# Designing a helical minibinder against a bacterial HPr domain

The site on this bacterial HPr domain-containing protein posed a problem of mixed chemistry. Its helices presented nonpolar side chains, with aspartates and arginines close by. A binder had to meet both kinds of surface, although burying hydrocarbon is generally favorable and stripping water from a charge is costly.

Target sequence: MQQVFVKFDDVDQVRNFVNVVNTVEANFELGSGRRIVDPKSILGVFALDLARPQRLVCDSDDSSMLEKISPFLVREKVG

Starting minibinder, 89 residues: SELKELFKEFQRLAREYDDDFDEDEGLRRISINLKRLARRLIRMSEEGGKWEEKLIKDKDYSKRSVESLFLIIIDLFFEARKEEEEKNQ

Predicted complex (target, then binder):
Amino acid sequence: MQQVFVKFDDVDQVRNFVNVVNTVEANFELGSGRRIVDPKSILGVFALDLARPQRLVCDSDDSSMLEKISPFLVREKVG
Amino acid sequence: SELKELFKEFQRLAREYDDDFDEDEGLRRISINLKRLARRLIRMSEEGGKWEEKLIKDKDYSKRSVESLFLIIIDLFFEARKEEEEKNQ
């Protein structure tokens, strides 16, 4: 089981992310607290507060998932 | 920008749809607001007018019809963003 944080700046990034997630044979949960959605559903993703990073949970240990979603990963802040 | 403000409204409507609304009343309200949002996006795109016919023919307030409106609006956002990028070249 893997956990990462992702962020989307616009519609294109959300659409690309959903497409990438749909290529992975694993179960996902995106979000936290009151609203957790299936990121394989583009309508579900748009229901989240996309102004801030969202937690993505994957039930697979396959490292190839991280490579596929790397463009969307929240990296450390350097100030 | 007007495009960013419309996107925030789109997200609010998506959240309302995801909430447990009364089927008839909630879906009707969401559909009306989605159509209004779509019309504004159409005015922002040189080729947006081709989407207007799809909006007019969709008089059903079912979940399926509302989901179709969401998908049309996603395409409208994509087209509007492409046109904005082209103008900024």

All structures and binding outcomes described here were predicted by a computer model, and none was measured. The binder faced the target with helices 1 and 4. Each variant was made from the running best and compared with it, and edited positions always refer to the binder.

## Helix 4 and the C-terminal end

The first edit was F to I at position 78, where the phenylalanine had rested against target D12. It was predicted to improve binding, and the variant became the running best. Isoleucine retained that contact and also reached target V11 and R15, suggesting that a compact, branched side chain fitted this spot better than a flat ring.

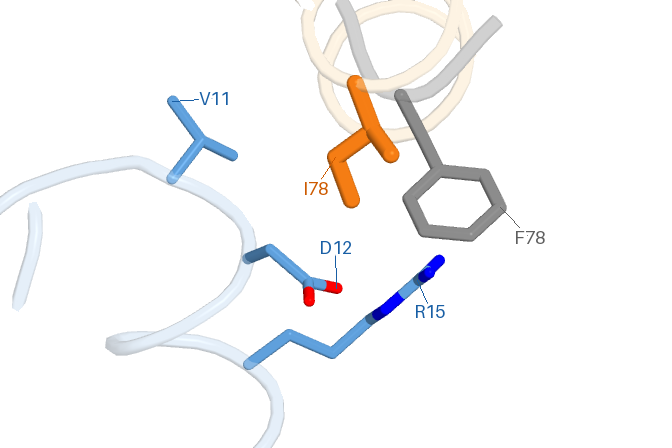
F to I at position 78, with the old side chain in gray, the new one in orange and target V11, D12 and R15 in blue. Here and below, any dashes link polar atoms that lie close in one sampled model; a bond that most other predictions lack is treated as absent in the text.

Near the end of helix 4, K to R at position 87 replaced a lysine that had no persistent contact with the target. Predicted affinity was essentially unchanged, and the edit was not kept. Arginine found no partner either, consistent with a conservative exchange outside the interface.

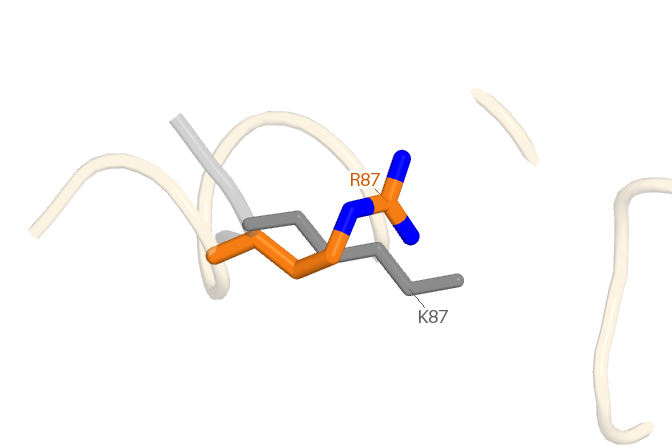
K to R at position 87, with no target residue near enough to be shown.

## Helix 1 opposite target F46 and A47

F to L at position 7 removed a ring that had touched target V11 and F46. The variant was predicted to bind more tightly and was carried forward. Leucine touched only V11, and binder Q11 lost its hydrogen bonds to the backbone of target F46 and L48. These losses did not explain the improvement.

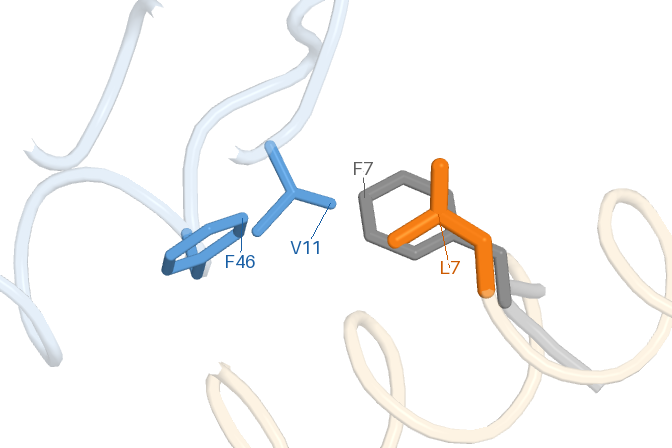
F to L at position 7, beside target V11 and F46.

F to W at position 10 enlarged an aromatic residue that had lain against target F46. Predicted affinity was far lower, so phenylalanine stayed. The model could not place this binder on the target with confidence. The indole may have been too bulky, although there were no reliable contacts to confirm this.

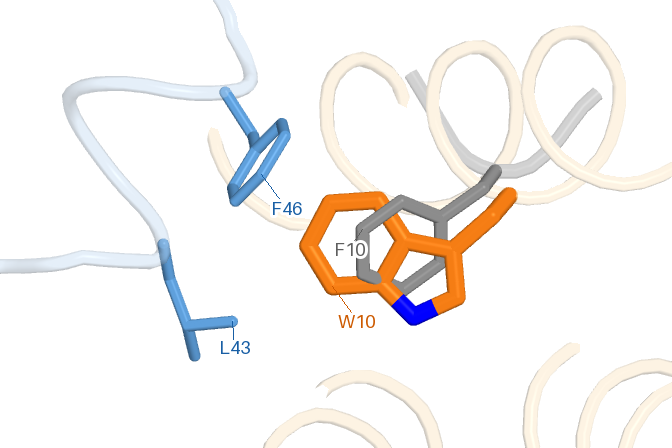
F to W at position 10, with target L43 and F46.

D to L at position 18 replaced an aspartate that had formed a salt bridge with target R35 and touched target A47. This edit was predicted to improve binding and entered the running best. Leucine only grazed target L43, G44 and A47. Elsewhere, binder Q11 regained its hydrogen bonds to the backbone of target F46 and L48, and binder R15 bonded to the backbone of target A47. Binder A14 and E67 lost their packing against target F46 and L43, respectively. A neutral residue beside this nonpolar patch may have let helix 1 settle into a position better suited to hydrogen bonding.

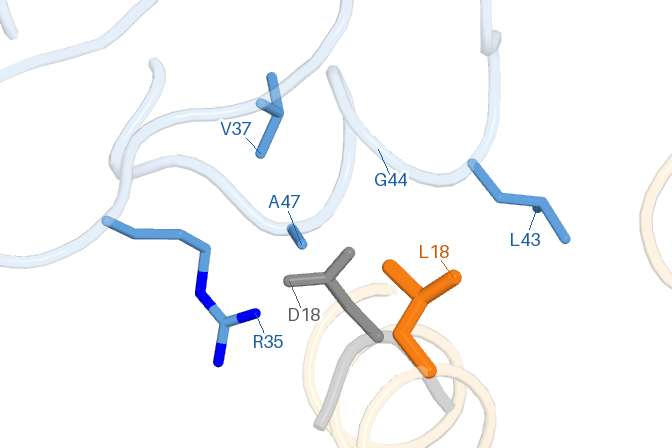
D to L at position 18, among target R35, V37, L43, G44 and A47.

## Side-chain shape near target V11 and F46

I to L at position 78 moved the branch point of the side chain that contacted target V11, D12 and R15. The variant was predicted to bind more weakly, and isoleucine was retained. Leucine touched the same residues, so the contacts alone gave no reason for the loss. Branching close to the backbone perhaps gave isoleucine a snugger fit.

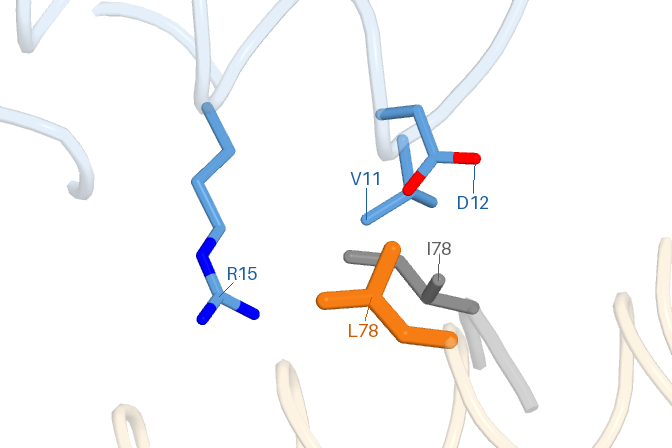
I to L at position 78, facing target V11, D12 and R15.

F to Y at position 10 added a hydroxyl to the ring lying against target F46. This made no appreciable difference to predicted binding, and the running best kept phenylalanine. Tyrosine preserved the contact, and its hydroxyl was apparently tolerated without being useful.

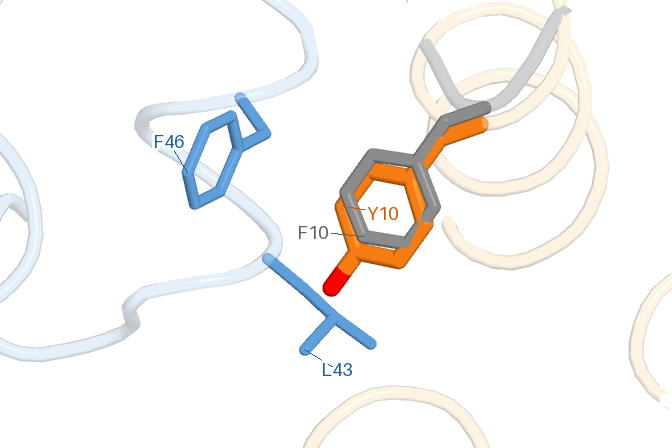
F to Y at position 10, near target L43 and F46.

## The edge beside target R35

R to I at position 15 replaced a binder arginine that had touched target A47 and hydrogen-bonded to its backbone, while lying near the positive charge of target R35. Predicted affinity was lower, and the edit was dropped. Isoleucine still touched A47 and removed the pairing of like charges, but its side chain could not donate a hydrogen bond. That bond probably outweighed any repulsion.

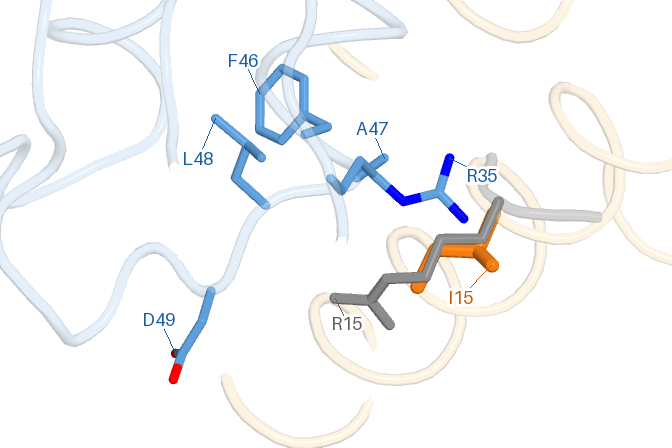
R to I at position 15, with target R35, F46, A47, L48 and D49.

L to K at position 18 put a positive charge where leucine had brushed target L43, G44 and A47. The edit was predicted to impair binding and was not adopted. Lysine made only glancing contact with target R35, V37 and A47. Binder A14 regained contact with target F46, but binder R15 lost its bond to the backbone of target A47. That loss, and the proximity of lysine to R35, could both have contributed.

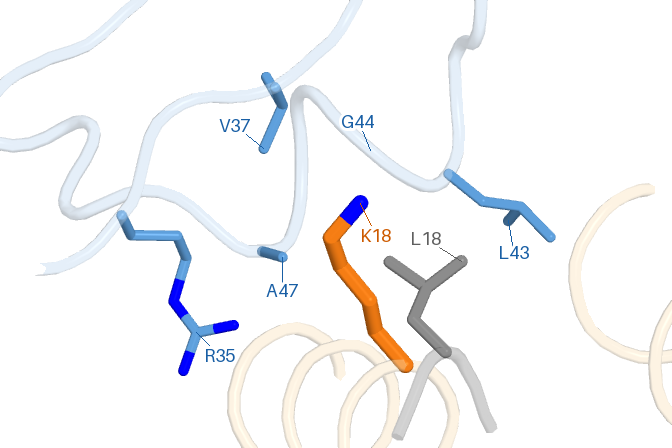
L to K at position 18, alongside target R35, V37, L43, G44 and A47.

## The nonpolar patch from target I42 to A47

One variant combined F to Y at position 70 with L to I at position 71. The phenylalanine had leaned on target L43, and the leucine had lightly touched target I42. Predicted affinity was much lower, and neither edit was kept. Tyrosine still met L43, whereas isoleucine had no lasting target contact. A poorly accommodated hydroxyl or altered packing of helix 4 might have been responsible, but the two effects could not be separated.

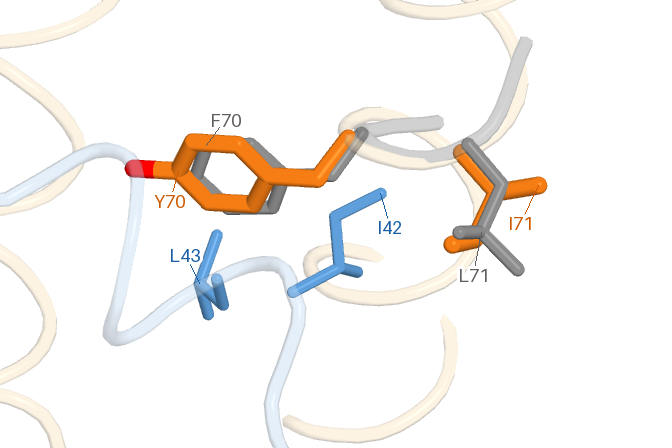
F to Y at position 70 and L to I at position 71, with target I42 and L43.

F to T at position 10 exchanged the ring next to target F46 for a small polar side chain. Weaker binding was predicted, leaving the running best as it was. Threonine still reached F46 but presumably covered less of it. Together with the tryptophan and tyrosine results, this pointed to a preference for a single aromatic ring.

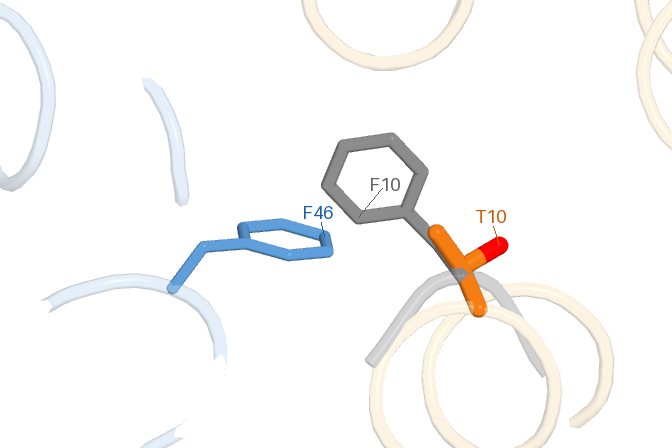
F to T at position 10, opposite target F46.

A to E at position 14 was paired with L to E at position 18. Both original residues had skimmed target L43, and the leucine had also brushed target G44 and A47. The pair was predicted to impair binding severely and was discarded. No dependable arrangement of the complex emerged. Placing carboxylates one helical turn apart against a nonpolar surface was plausibly costly, though neither edit was tested alone.

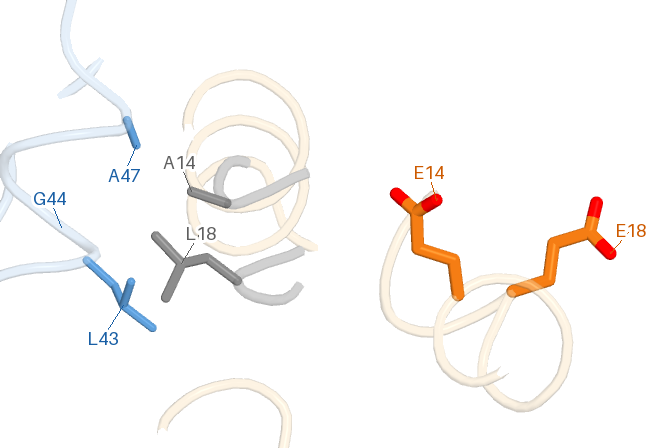
A to E at position 14 and L to E at position 18, overlaid on the earlier design's pose, with target L43, G44 and A47.

## Helix 1 around target A47, with positions farther afield

R to M at position 15 was made together with R to N at position 81. Binder R15 had contacted target A47 and bonded to its backbone near target R35, while binder R81 had lain against target D10. This variant was predicted to bind far more weakly, so both arginines stayed. Methionine touched R35 and A47 without the hydrogen bond, and asparagine held no stable target contact. Losses at either end of the interface may have contributed.

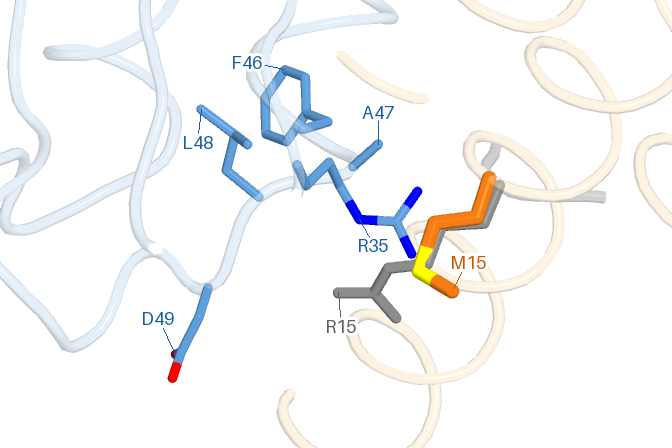
R to M at position 15, shown with target R35, F46, A47, L48 and D49.

R to F at position 15 and Y to T at position 17 replaced, respectively, the arginine bonded to target A47 and a tyrosine resting on target L43. Predicted affinity was sharply lower, and the variant was set aside. Its placement on the target was too uncertain for contacts to be assigned. Removal of the arginine's hydrogen bond, reduced cover for L43, or both could have accounted for the result.

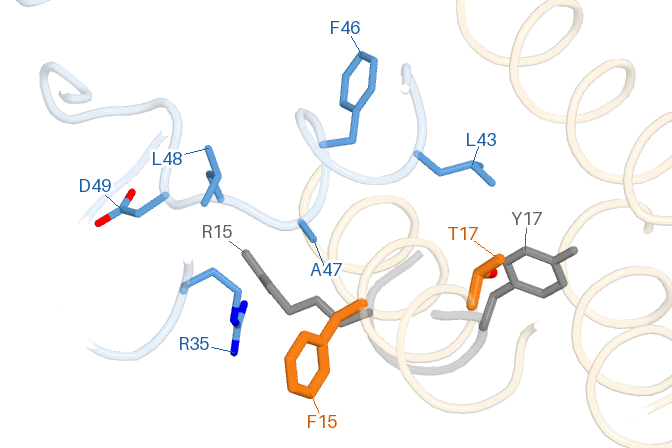
R to F at position 15 and Y to T at position 17, with target R35, L43 and F46 through D49.

Another variant carried L to V at position 18, N to D at position 33, F to M at position 70 and K to R at position 87. Binder L18 had grazed target L43, G44 and A47, binder F70 had contacted target L43, and the other two residues had no regular target partner. The combination was predicted to impair binding, and none of it was retained. Valine met target A47 and methionine met target L43, while binder A14 and E67 regained contact with target F46 and L43, respectively. However, binder Q11 lost its hydrogen bond to the backbone of target F46, as did binder R15 with target A47. This largely reversed the rearrangement seen when leucine entered position 18, again suggesting that these bonds mattered, but no single edit could be blamed.

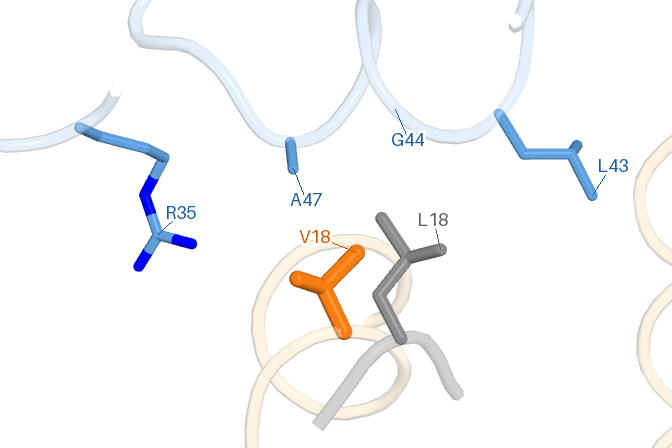
L to V at position 18, near target R35, L43, G44 and A47.

K to R at position 4 accompanied A to V at position 14. The lysine had made no sustained target contact, and the alanine had only just reached target L43. Predicted affinity was higher, and both edits passed into the running best. Valine nestled against target L43, F46 and A47, while the new arginine remained unengaged. Binder R15 gained a hydrogen bond to the backbone of target L48, and binder E85 came near the like charge of target D10. Better filling of the nonpolar patch by valine seemed the likeliest explanation, although that edit was not isolated.

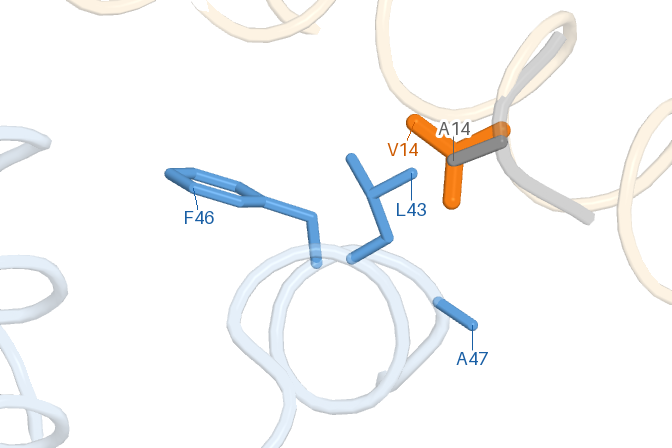
A to V at position 14, facing target L43, F46 and A47.

## Helix 4 along target D10, D12 and I42

I to R at position 78 introduced a charge where isoleucine had contacted target V11, D12 and R15. The model predicted weaker binding, and isoleucine remained. Arginine formed a salt bridge with target D12, but it lost V11 and lay against the similarly charged target R15. The new ion pair apparently did not repay the lost nonpolar contact and added repulsion.

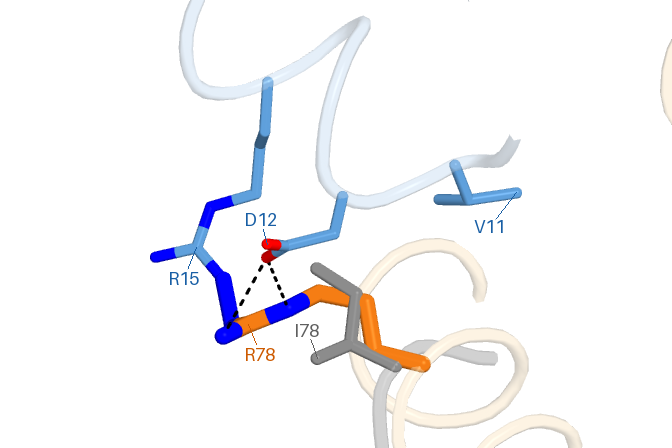
I to R at position 78, with target V11, D12 and R15.

L to M at position 71 lengthened a side chain that had been in marginal contact with target I42. Predicted affinity stayed about level, so the edit was not carried forward. Methionine lay against both I42 and L43 of the target. The added contact brought no evident benefit, perhaps because ordering a flexible side chain offset it.

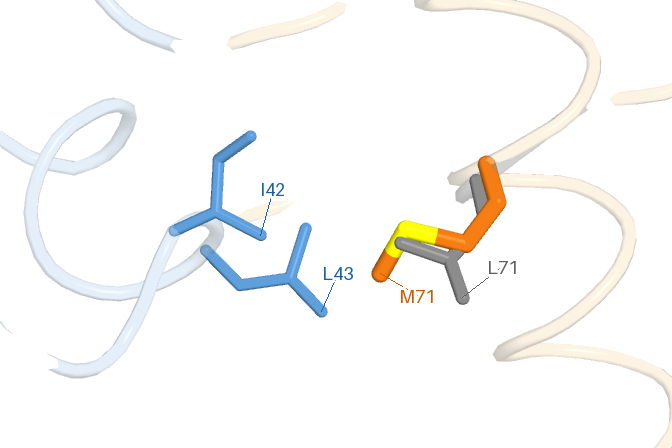
L to M at position 71, beside target I42 and L43.

R to A at position 43, A to L at position 80, R to Q at position 81 and E to R at position 85 were made together. Binder R43 and A80 had no consistent target contact, binder R81 had formed a salt bridge with target D10, and binder E85 had sat near that same negative charge. The variant was predicted to bind more tightly and became the running best. Binder R85 took over the salt bridge, while binder Q81 touched target D10 and V11 and hydrogen-bonded to the V11 backbone. Positions 43 and 80 stayed out of contact, and binder R15 lost its bond to target L48. Better charge pairing around D10 and the new backbone bond offered a plausible explanation, but the share of each edit was unknown.

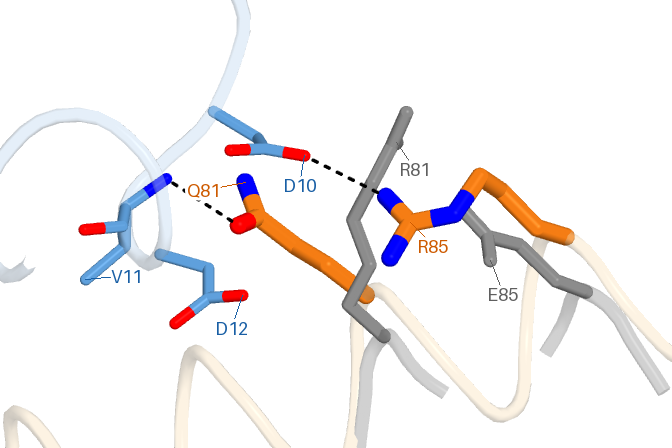
R to Q at position 81 and E to R at position 85, with target D10, V11 and D12.

## The interface as a whole

That last variant was the best overall, with far higher predicted affinity than the starting design. It differed from the start by carrying R4, L7, V14, L18, A43, I78, L80, Q81 and R85, and its interface was modelled with confidence.

Final sequence: SELRELLKEFQRLVREYLDDFDEDEGLRRISINLKRLARRLIAMSEEGGKWEEKLIKDKDYSKRSVESLFLIIIDLFIELQKEEREKNQ

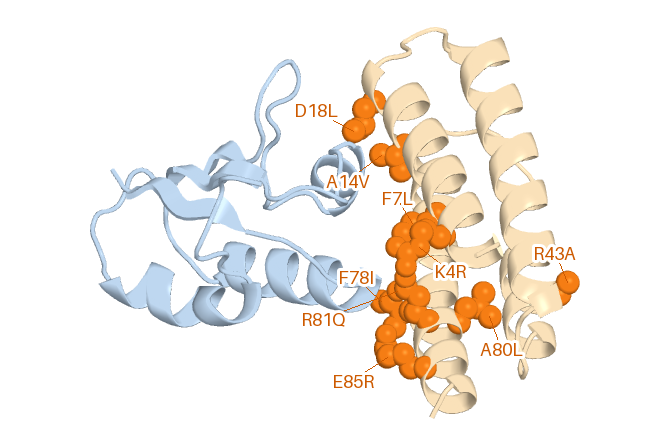
The final complex, with the target in pale blue, the binder in pale orange and side chains that differ from the start as orange spheres.

The predictions favored nonpolar side chains of closely matched size over target I42, L43, F46 and A47. Binder F10, V14, Y17, F70 and I74 covered this patch, with leucine preferred at its edge in position 18 and tyrosine an acceptable alternative at position 10. Target V11 was met by binder L7, F77 and I78, with isoleucine the best residue tried at position 78.

Around these contacts, the favored designs offered hydrogen bonds to the target backbone, finally through binder Q11, R15 and Q81. The best also placed opposite charges at the rim, pairing binder D19, D75 and R85 with target R35, R15 and D10, respectively.

The predictions disfavored tryptophan or threonine at position 10, charge at positions 18 and 78 even when it formed a salt bridge, and nonpolar replacements for binder R15. Glutamate at position 14, threonine at 17, tyrosine or methionine at 70, isoleucine at 71 and asparagine at 81 also warranted caution, although each appeared only alongside other edits.